# A minibinder against the UPF0102 protein SAMN04487977_10139

## The starting design and its site

The starting design is a 72-residue minibinder that lays its second and third helices, and the loop between them, against the target, the UPF0102 protein SAMN04487977_10139 from Spirochaetota. All structures and changes in binding described here are computed from modelled interfaces, not measured.

Target sequence: MNTKQIGDNGENRAVEYLISNGFAIIERNWRTKGGEVDIIAFKNDTIVFVEVKTLPNGTIDMIQRELNYQKRQRIIKTSKRFLLKHRQYSNSYIRFDVIVIDMPGLEPVYHIENAFTE

Starting binder sequence: SLEEELKKIVIEKADAFLEYLEKNGIKNKGLILFLEAAKFGIKNYNAKLLVLLAKVIDEKFKKAVEEFKRKQ

The predicted pose of the binder on its target:
Amino acid sequence: MNTKQIGDNGENRAVEYLISNGFAIIERNWRTKGGEVDIIAFKNDTIVFVEVKTLPNGTIDMIQRELNYQKRQRIIKTSKRFLLKHRQYSNSYIRFDVIVIDMPGLEPVYHIENAFTE
Amino acid sequence: SLEEELKKIVIEKADAFLEYLEKNGIKNKGLILFLEAAKFGIKNYNAKLLVLLAKVIDEKFKKAVEEFKRKQ
Repeated sequence: MNTKQIGDNGENRAVEYLISNGFAIIERNWRTKGGEVDIIAFKNDTIVFVEVKTLPNGTIDMIQRELNYQKRQRIIKTSKRFLLKHRQYSNSYIRFDVIVIDMPGLEPVYHIENAFTE
Repeated sequence: SLEEELKKIVIEKADAFLEYLEKNGIKNKGLILFLEAAKFGIKNYNAKLLVLLAKVIDEKFKKAVEEFKRKQ
């Protein structure tokens, strides 16, 4: 599989996992000029902005490196733009999650809830 | 197409359940918001995911009705 196929495979698996765990999918690959969010999902009056990372050779330290300060700020900014365009979610709680795919030592689909905050 | 027919079926199911909740005075905010979010995001589901979503909708609805009846 090439890099795009690996990423698409991981994202599809993350979506299946989220639906199976009671999330509704609102958007996928939502883009603005300033960034993108892989999955936007909803559960329990909470809108969840999800980043998917496929790390077959990864370690825990790499998760922190892959989600550095600049990346987190771009995700937060992009999420605020989504909320401005979709006022039906203006009273929902907001959460930022990471789903790690295929990292050695973790479950094949590993869900990190509240991976970061504003 | 099969996918478009499944989307229609899932939306109709969600709408039917929302109507049932209203008519019977079942005040389940979580289920109502979930059904509305699922309808809003329906374009993001392929046929496989629609089948999975329909099952999840059925499970949540059944639990909500059971909880309501238990409290009466």

Binder helix 2 lies across the target's strands and nearby loops, with L33, F34, A37 and F40 covering a patch that includes target F23, A24, I26 and F42. Binder N44 and Y45 hydrogen-bond to the backbone of a target strand, at I26 and I25 respectively. Helix 3 rests on a target helix, where binder L49, L52 and V56 gather around target I19 and binder K48 pairs with target E16.

Each mutant is made from the best design so far and compared with it.

## The contact faces of helices 2 and 3

The substitution L52->G, in binder helix 3, is computed to be strongly unfavorable. The leucine packs against target I19, whereas the glycine mutant has no reliable bound pose. Glycine removes the nonpolar side chain and also tends to loosen helices, so either effect could be responsible. L52 stays.

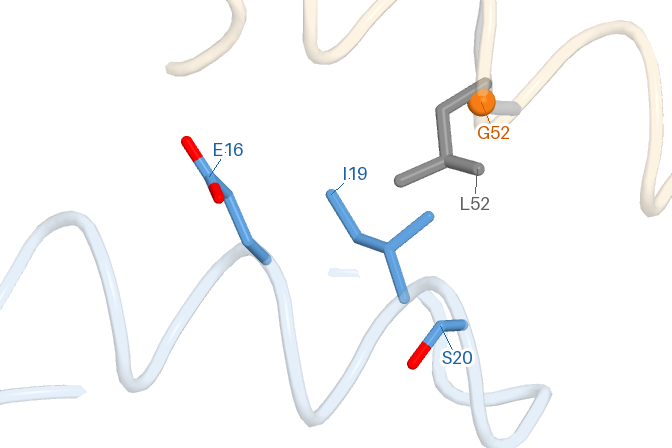
L52->G is shown near target E16, I19 and S20, with the old side chain in gray, the new residue in orange and the target's residues in blue. Dashes in these pictures mark polar contacts in a single prediction; the text counts only contacts that most of the models share.

At the end of helix 2, N44->Y is computed to be highly unfavorable. The asparagine hydrogen-bonds to the backbone of target I26. Tyrosine lies against target I26, E27 and R28 but bonds to E27 instead, and the salt bridge from binder K43 to E27 disappears. The new bond appears to be poor compensation for those given up, and N44 is kept.

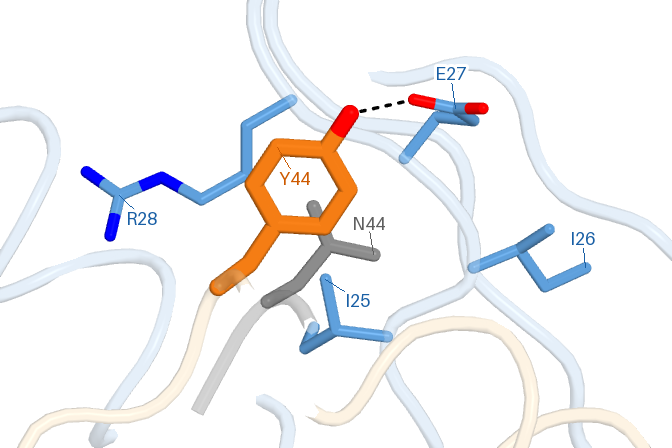
Binder N44->Y beside target I25, I26, E27 and R28.

The helix 2 mutant G41->S is computed to be unfavorable by a wide margin. The glycine only grazes target I25 and I26, and with serine the binder cannot be placed with confidence. A glycine facing a strand may be useful because it allows a close approach that even a small side chain would obstruct. G41 remains.

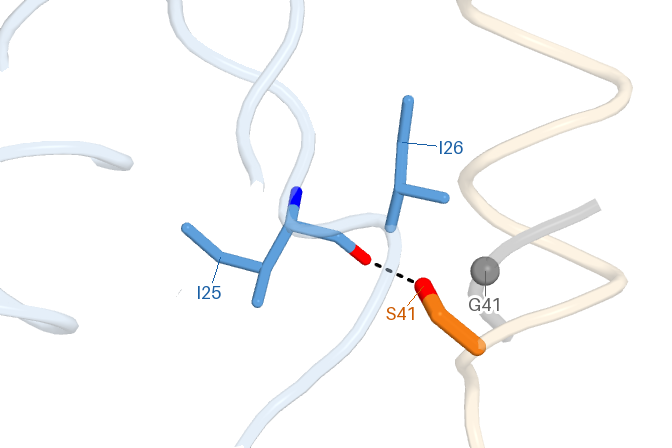
Binder G41->S with target I25 and I26.

Back at position 44, N44->H is computed to be unfavorable. Histidine keeps the packing against target E27 and R28 but, like tyrosine, exchanges the I26 backbone bond for a bond to E27. Elsewhere, binder L33 reaches target Q88, while binder A37 and K60 lose hold of target F42 and G22. Both rings seem less suited than the compact amide to pairing with the strand, so asparagine stays.

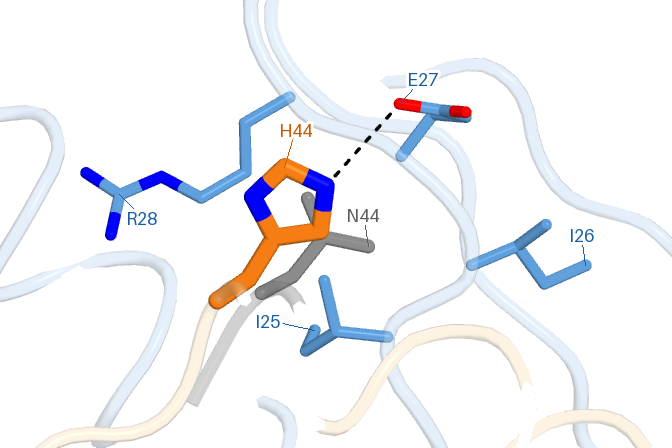
Binder N44->H alongside target I25, I26, E27 and R28.

The charge reversal K43->E, in helix 2, is computed to be very unfavorable. Lysine forms a salt bridge with target E27, and the mutant yields no trustworthy pose. Replacing an attraction with a repulsion between carboxylates is a likely cause. The substitution is dropped.

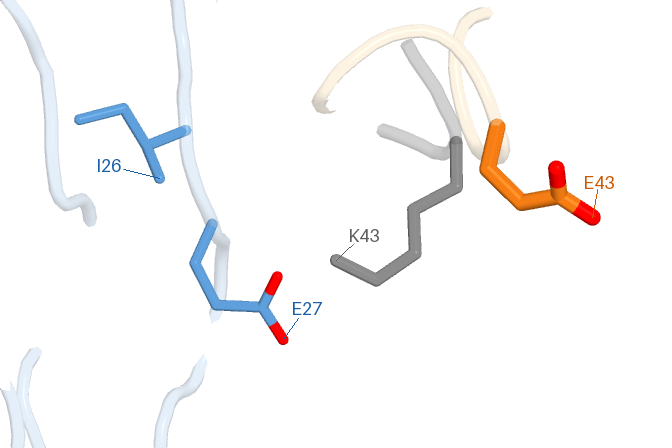
Binder K43->E near target I26 and E27.

In helix 3, K60->A is computed to be strongly unfavorable. The lysine rests on G22 in a target loop, and with alanine the binder's placement becomes uncertain. The long lysine chain may cover a spot that a methyl group cannot reach, though so modest a contact hardly explains the size of the loss. K60 is retained.

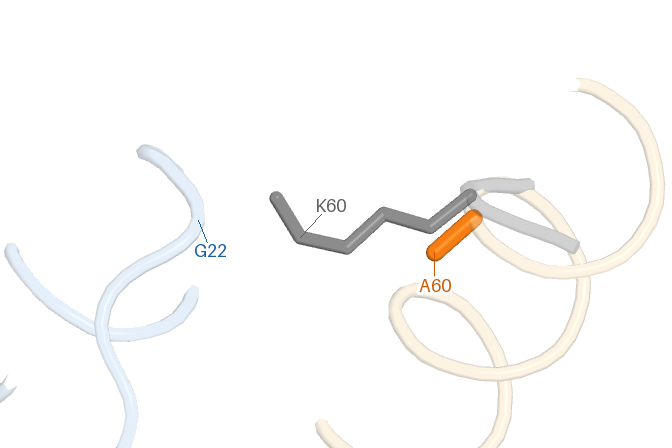
Binder K60->A with target G22.

## Around target A24 and D45

The helix 2 substitution F34->Y is computed to be strongly favorable. Both rings pack against target F23 and A24, and the added hydroxyl shows no hydrogen bond to the target, so the contacts do not explain the gain. Possibly a ring with a polar tip better suits a partly exposed site. This mutant becomes the best design so far.

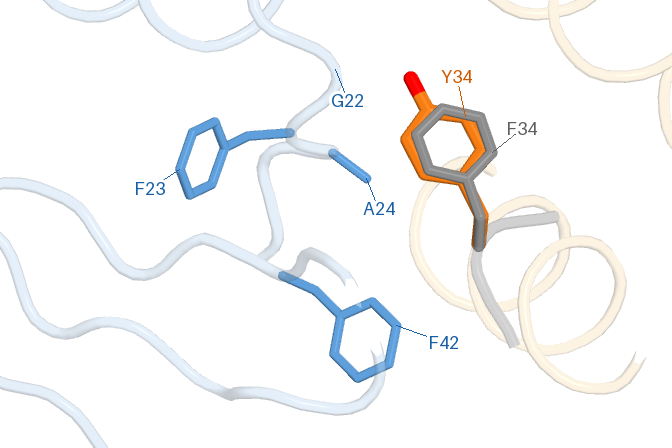
Binder F34->Y among target G22, F23, A24 and F42.

Earlier in the same helix, K29->R is computed to be favorable. Lysine makes only glancing contact with D45 in a target loop, whereas arginine forms a salt bridge with it. A guanidinium group pairs well with a carboxylate, although the appearance of the bridge does not establish it as the cause of the gain. R29 is carried forward with Y34.

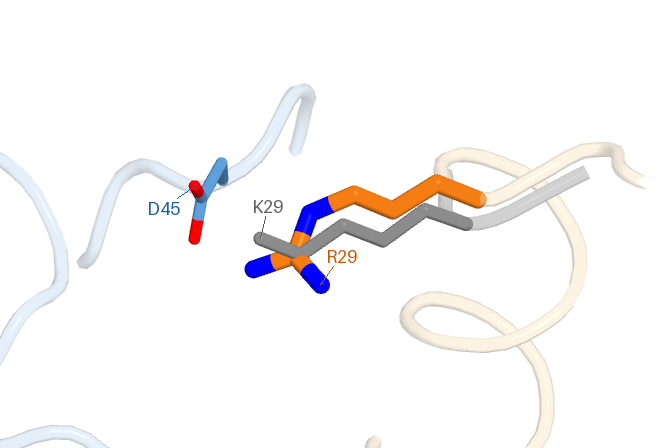
Binder K29->R beside target D45.

The helix 3 mutant L53->Y is computed to be highly unfavorable. Leucine scarcely reaches target I19, while tyrosine packs against both I19 and A24. However, binder A37 comes away from target F42, and binder N44 loses a bond to the target R28 backbone that is present in the best design so far. The larger ring may gain its contacts by displacing helix 2. L53 stays.

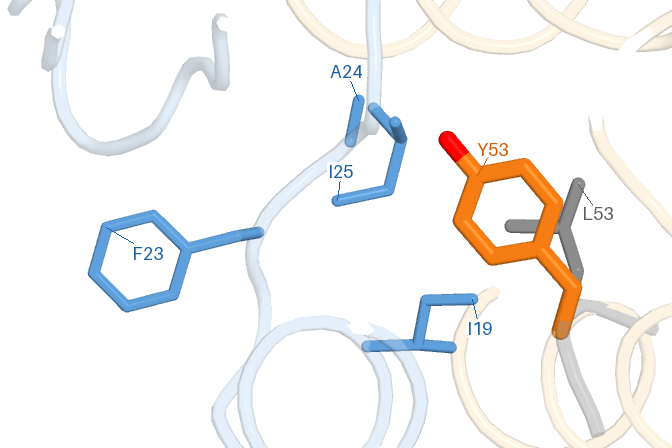
Binder L53->Y with target I19, F23, A24 and I25.

At position 34, Y34->R is computed to be unfavorable by a large amount. Tyrosine lies on target F23 and A24, and no dependable pose emerges for arginine. This nonpolar patch accommodates either aromatic ring and probably offers little to a flexible, charged chain. Y34 is kept.

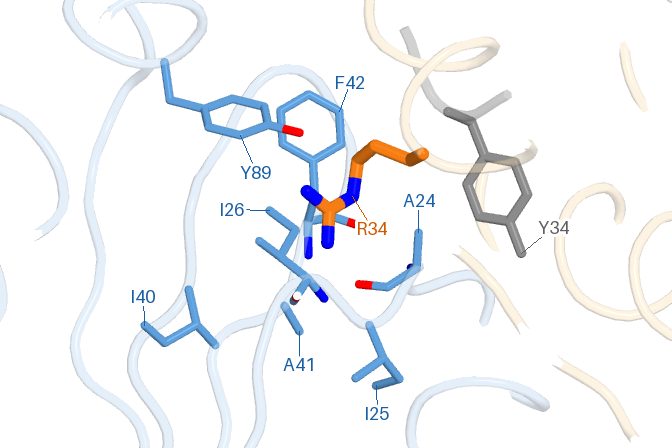
Binder Y34->R, laid onto the earlier design's pose, with target A24, I25, I26, F42 and Y89.

## Either side of the binder's connecting loop

In helix 2, F40->L is computed to be very unfavorable. In the best design so far, the phenylalanine touches target I26, H86 and Y89, while the leucine mutant cannot be positioned reliably. Leucine is also nonpolar, and its branched shape may fit poorly here, but the contacts leave the cause open. F40 remains.

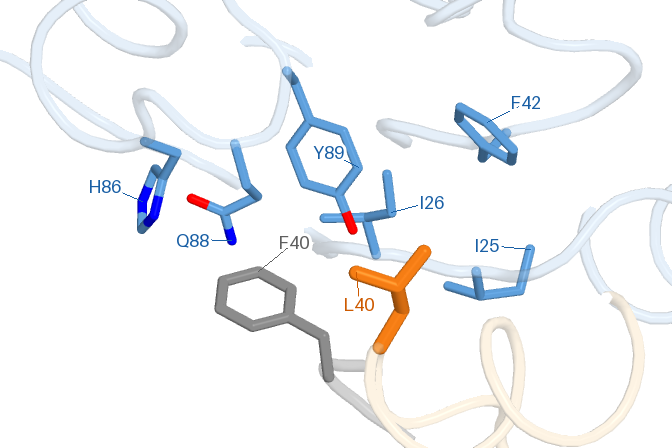
Binder F40->L, overlaid on the earlier design's pose, with target I25, I26, F42, H86, Q88 and Y89.

Early in helix 3, L49->Q is computed to be favorable. Glutamine preserves the leucine's packing against target V15, E16 and I19 and adds hydrogen bonds to target N12, E16 and R28. The backbone of binder N44 also gains a bond to target R28. Glutamine seems to suit this boundary between nonpolar and polar surface, because its methylene groups can pack while its amide finds partners. Q49 joins the best design so far.

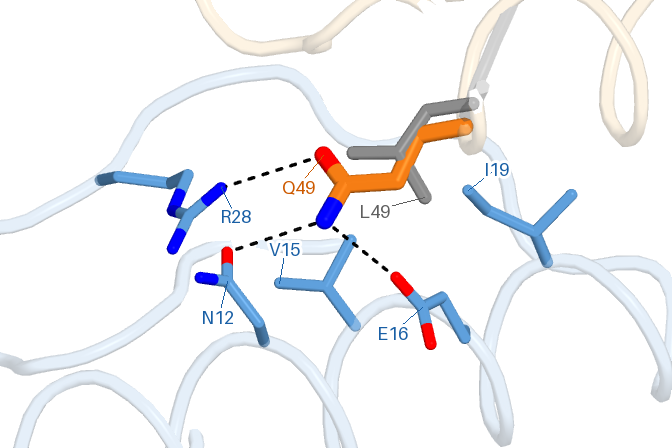
Binder L49->Q among target N12, V15, E16, I19 and R28.

Within the loop, Y45->Q is computed to be strongly unfavorable. Tyrosine packs against target I19 and I25 and bonds to the I25 backbone. Glutamine merely brushes these residues, and binder N44 loses its bond to the target R28 backbone. The site appears to need a broad ring that covers the isoleucines while holding a polar group in position. Y45 stays.

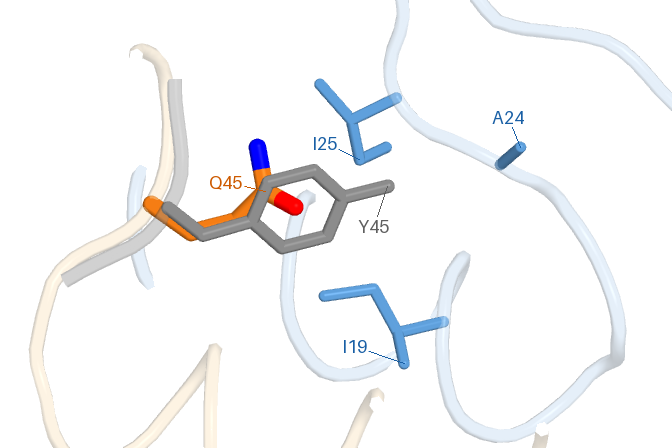
Binder Y45->Q near target I19, A24 and I25.

## Helix 2 from target D45 to Y89

The substitution R29->H is computed to be roughly neutral. The arginine's salt bridge to target D45 is lost, and histidine makes no persistent contact with the target. The bridge therefore seems dispensable, and the contacts do not explain why histidine matches arginine when lysine falls short. With nothing gained, R29 is kept.

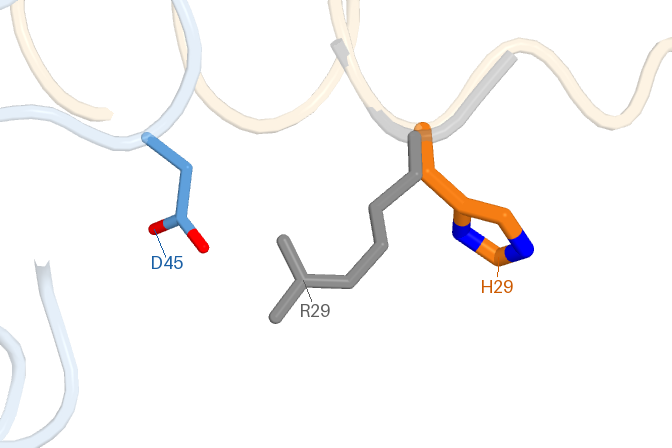
Binder R29->H with target D45.

In the middle of helix 2, A37->M is computed to be highly unfavorable. Alanine sits against target F42. Methionine keeps that contact and extends to target I26 and Y89, while binder F40 loses its own contact with Y89. The longer chain probably crowds a closely fitted part of the interface, and A37 is retained.

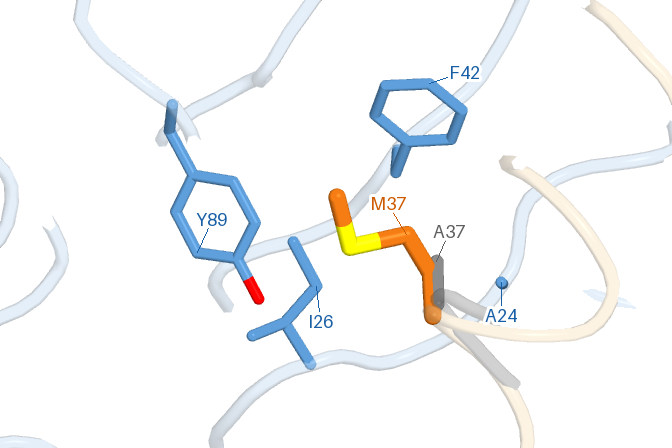
Binder A37->M among target A24, I26, F42 and Y89.

One turn along the helix, F40->S is computed to be about neutral. The ring's packing against target I26, H86 and Y89 gives way to faint contact with I26 and Y89. Meanwhile, binder R29, Y34 and A37 gain packing against target D45, F42 and I26, respectively. A small residue may let the helix settle and make up for the missing ring in a way that leucine does not. F40 stays in place.

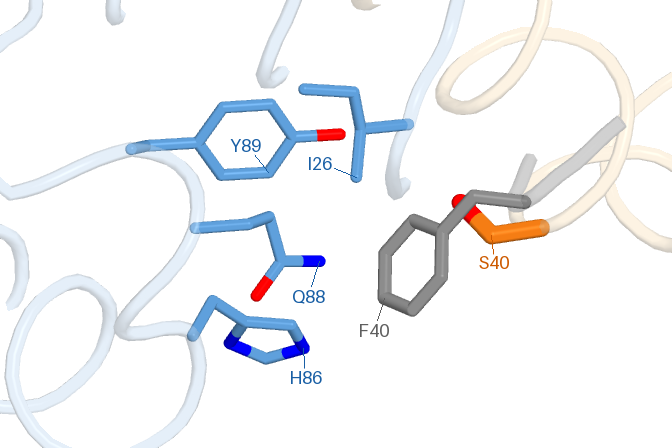
Binder F40->S beside target I26, H86, Q88 and Y89.

## The whole interface

The best design overall carries F34->Y, K29->R and L49->Q. Together these substitutions are computed to be strongly favorable relative to the start, and the interface is predicted with confidence.

Final binder sequence: SLEEELKKIVIEKADAFLEYLEKNGIKNRGLILYLEAAKFGIKNYNAKQLVLLAKVIDEKFKKAVEEFKRKQ

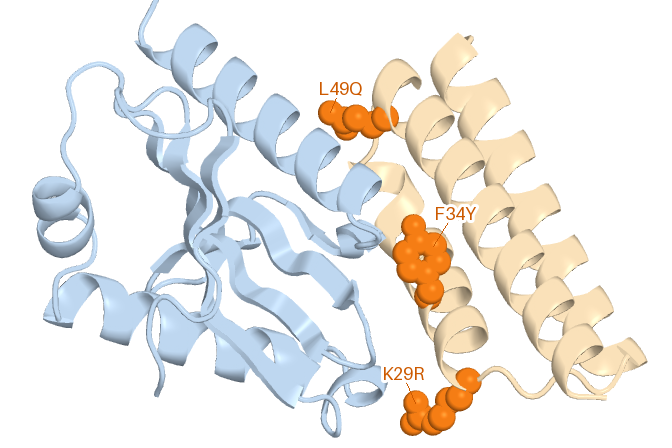
The final complex, with the target in pale blue, the binder in pale orange and the side chains that differ from the start as orange spheres.

The predictions favor a binder that hydrogen-bonds to the target's backbone between I25 and R28 and covers the nonpolar surface on either side. Binder N44 and Y45 supply those bonds, through a compact amide and a hydroxyl-bearing ring. On helix 3, the favored arrangement has leucine at 52 against target I19, glutamine at 49 among the neighboring polar groups, and lysine at 60 reaching target G22. On helix 2, it has tyrosine at 34 over target F23 and A24, and a positive charge at 43 facing target E27. Binder L33, K48 and V56 also make contact, but their preferences are untested.

There is some latitude at binder position 29, where histidine does about as well as arginine, and at 40, where serine, but not leucine, can stand in for phenylalanine. The predictions disfavor added bulk at binder positions 37, 41 and 53, rings at 44, arginine at 34, a negative charge at 43, loss of the ring at 45, and cutting back the side chains at 52 and 60. Among these mutants, they favor new contacts only when the existing ones are left intact.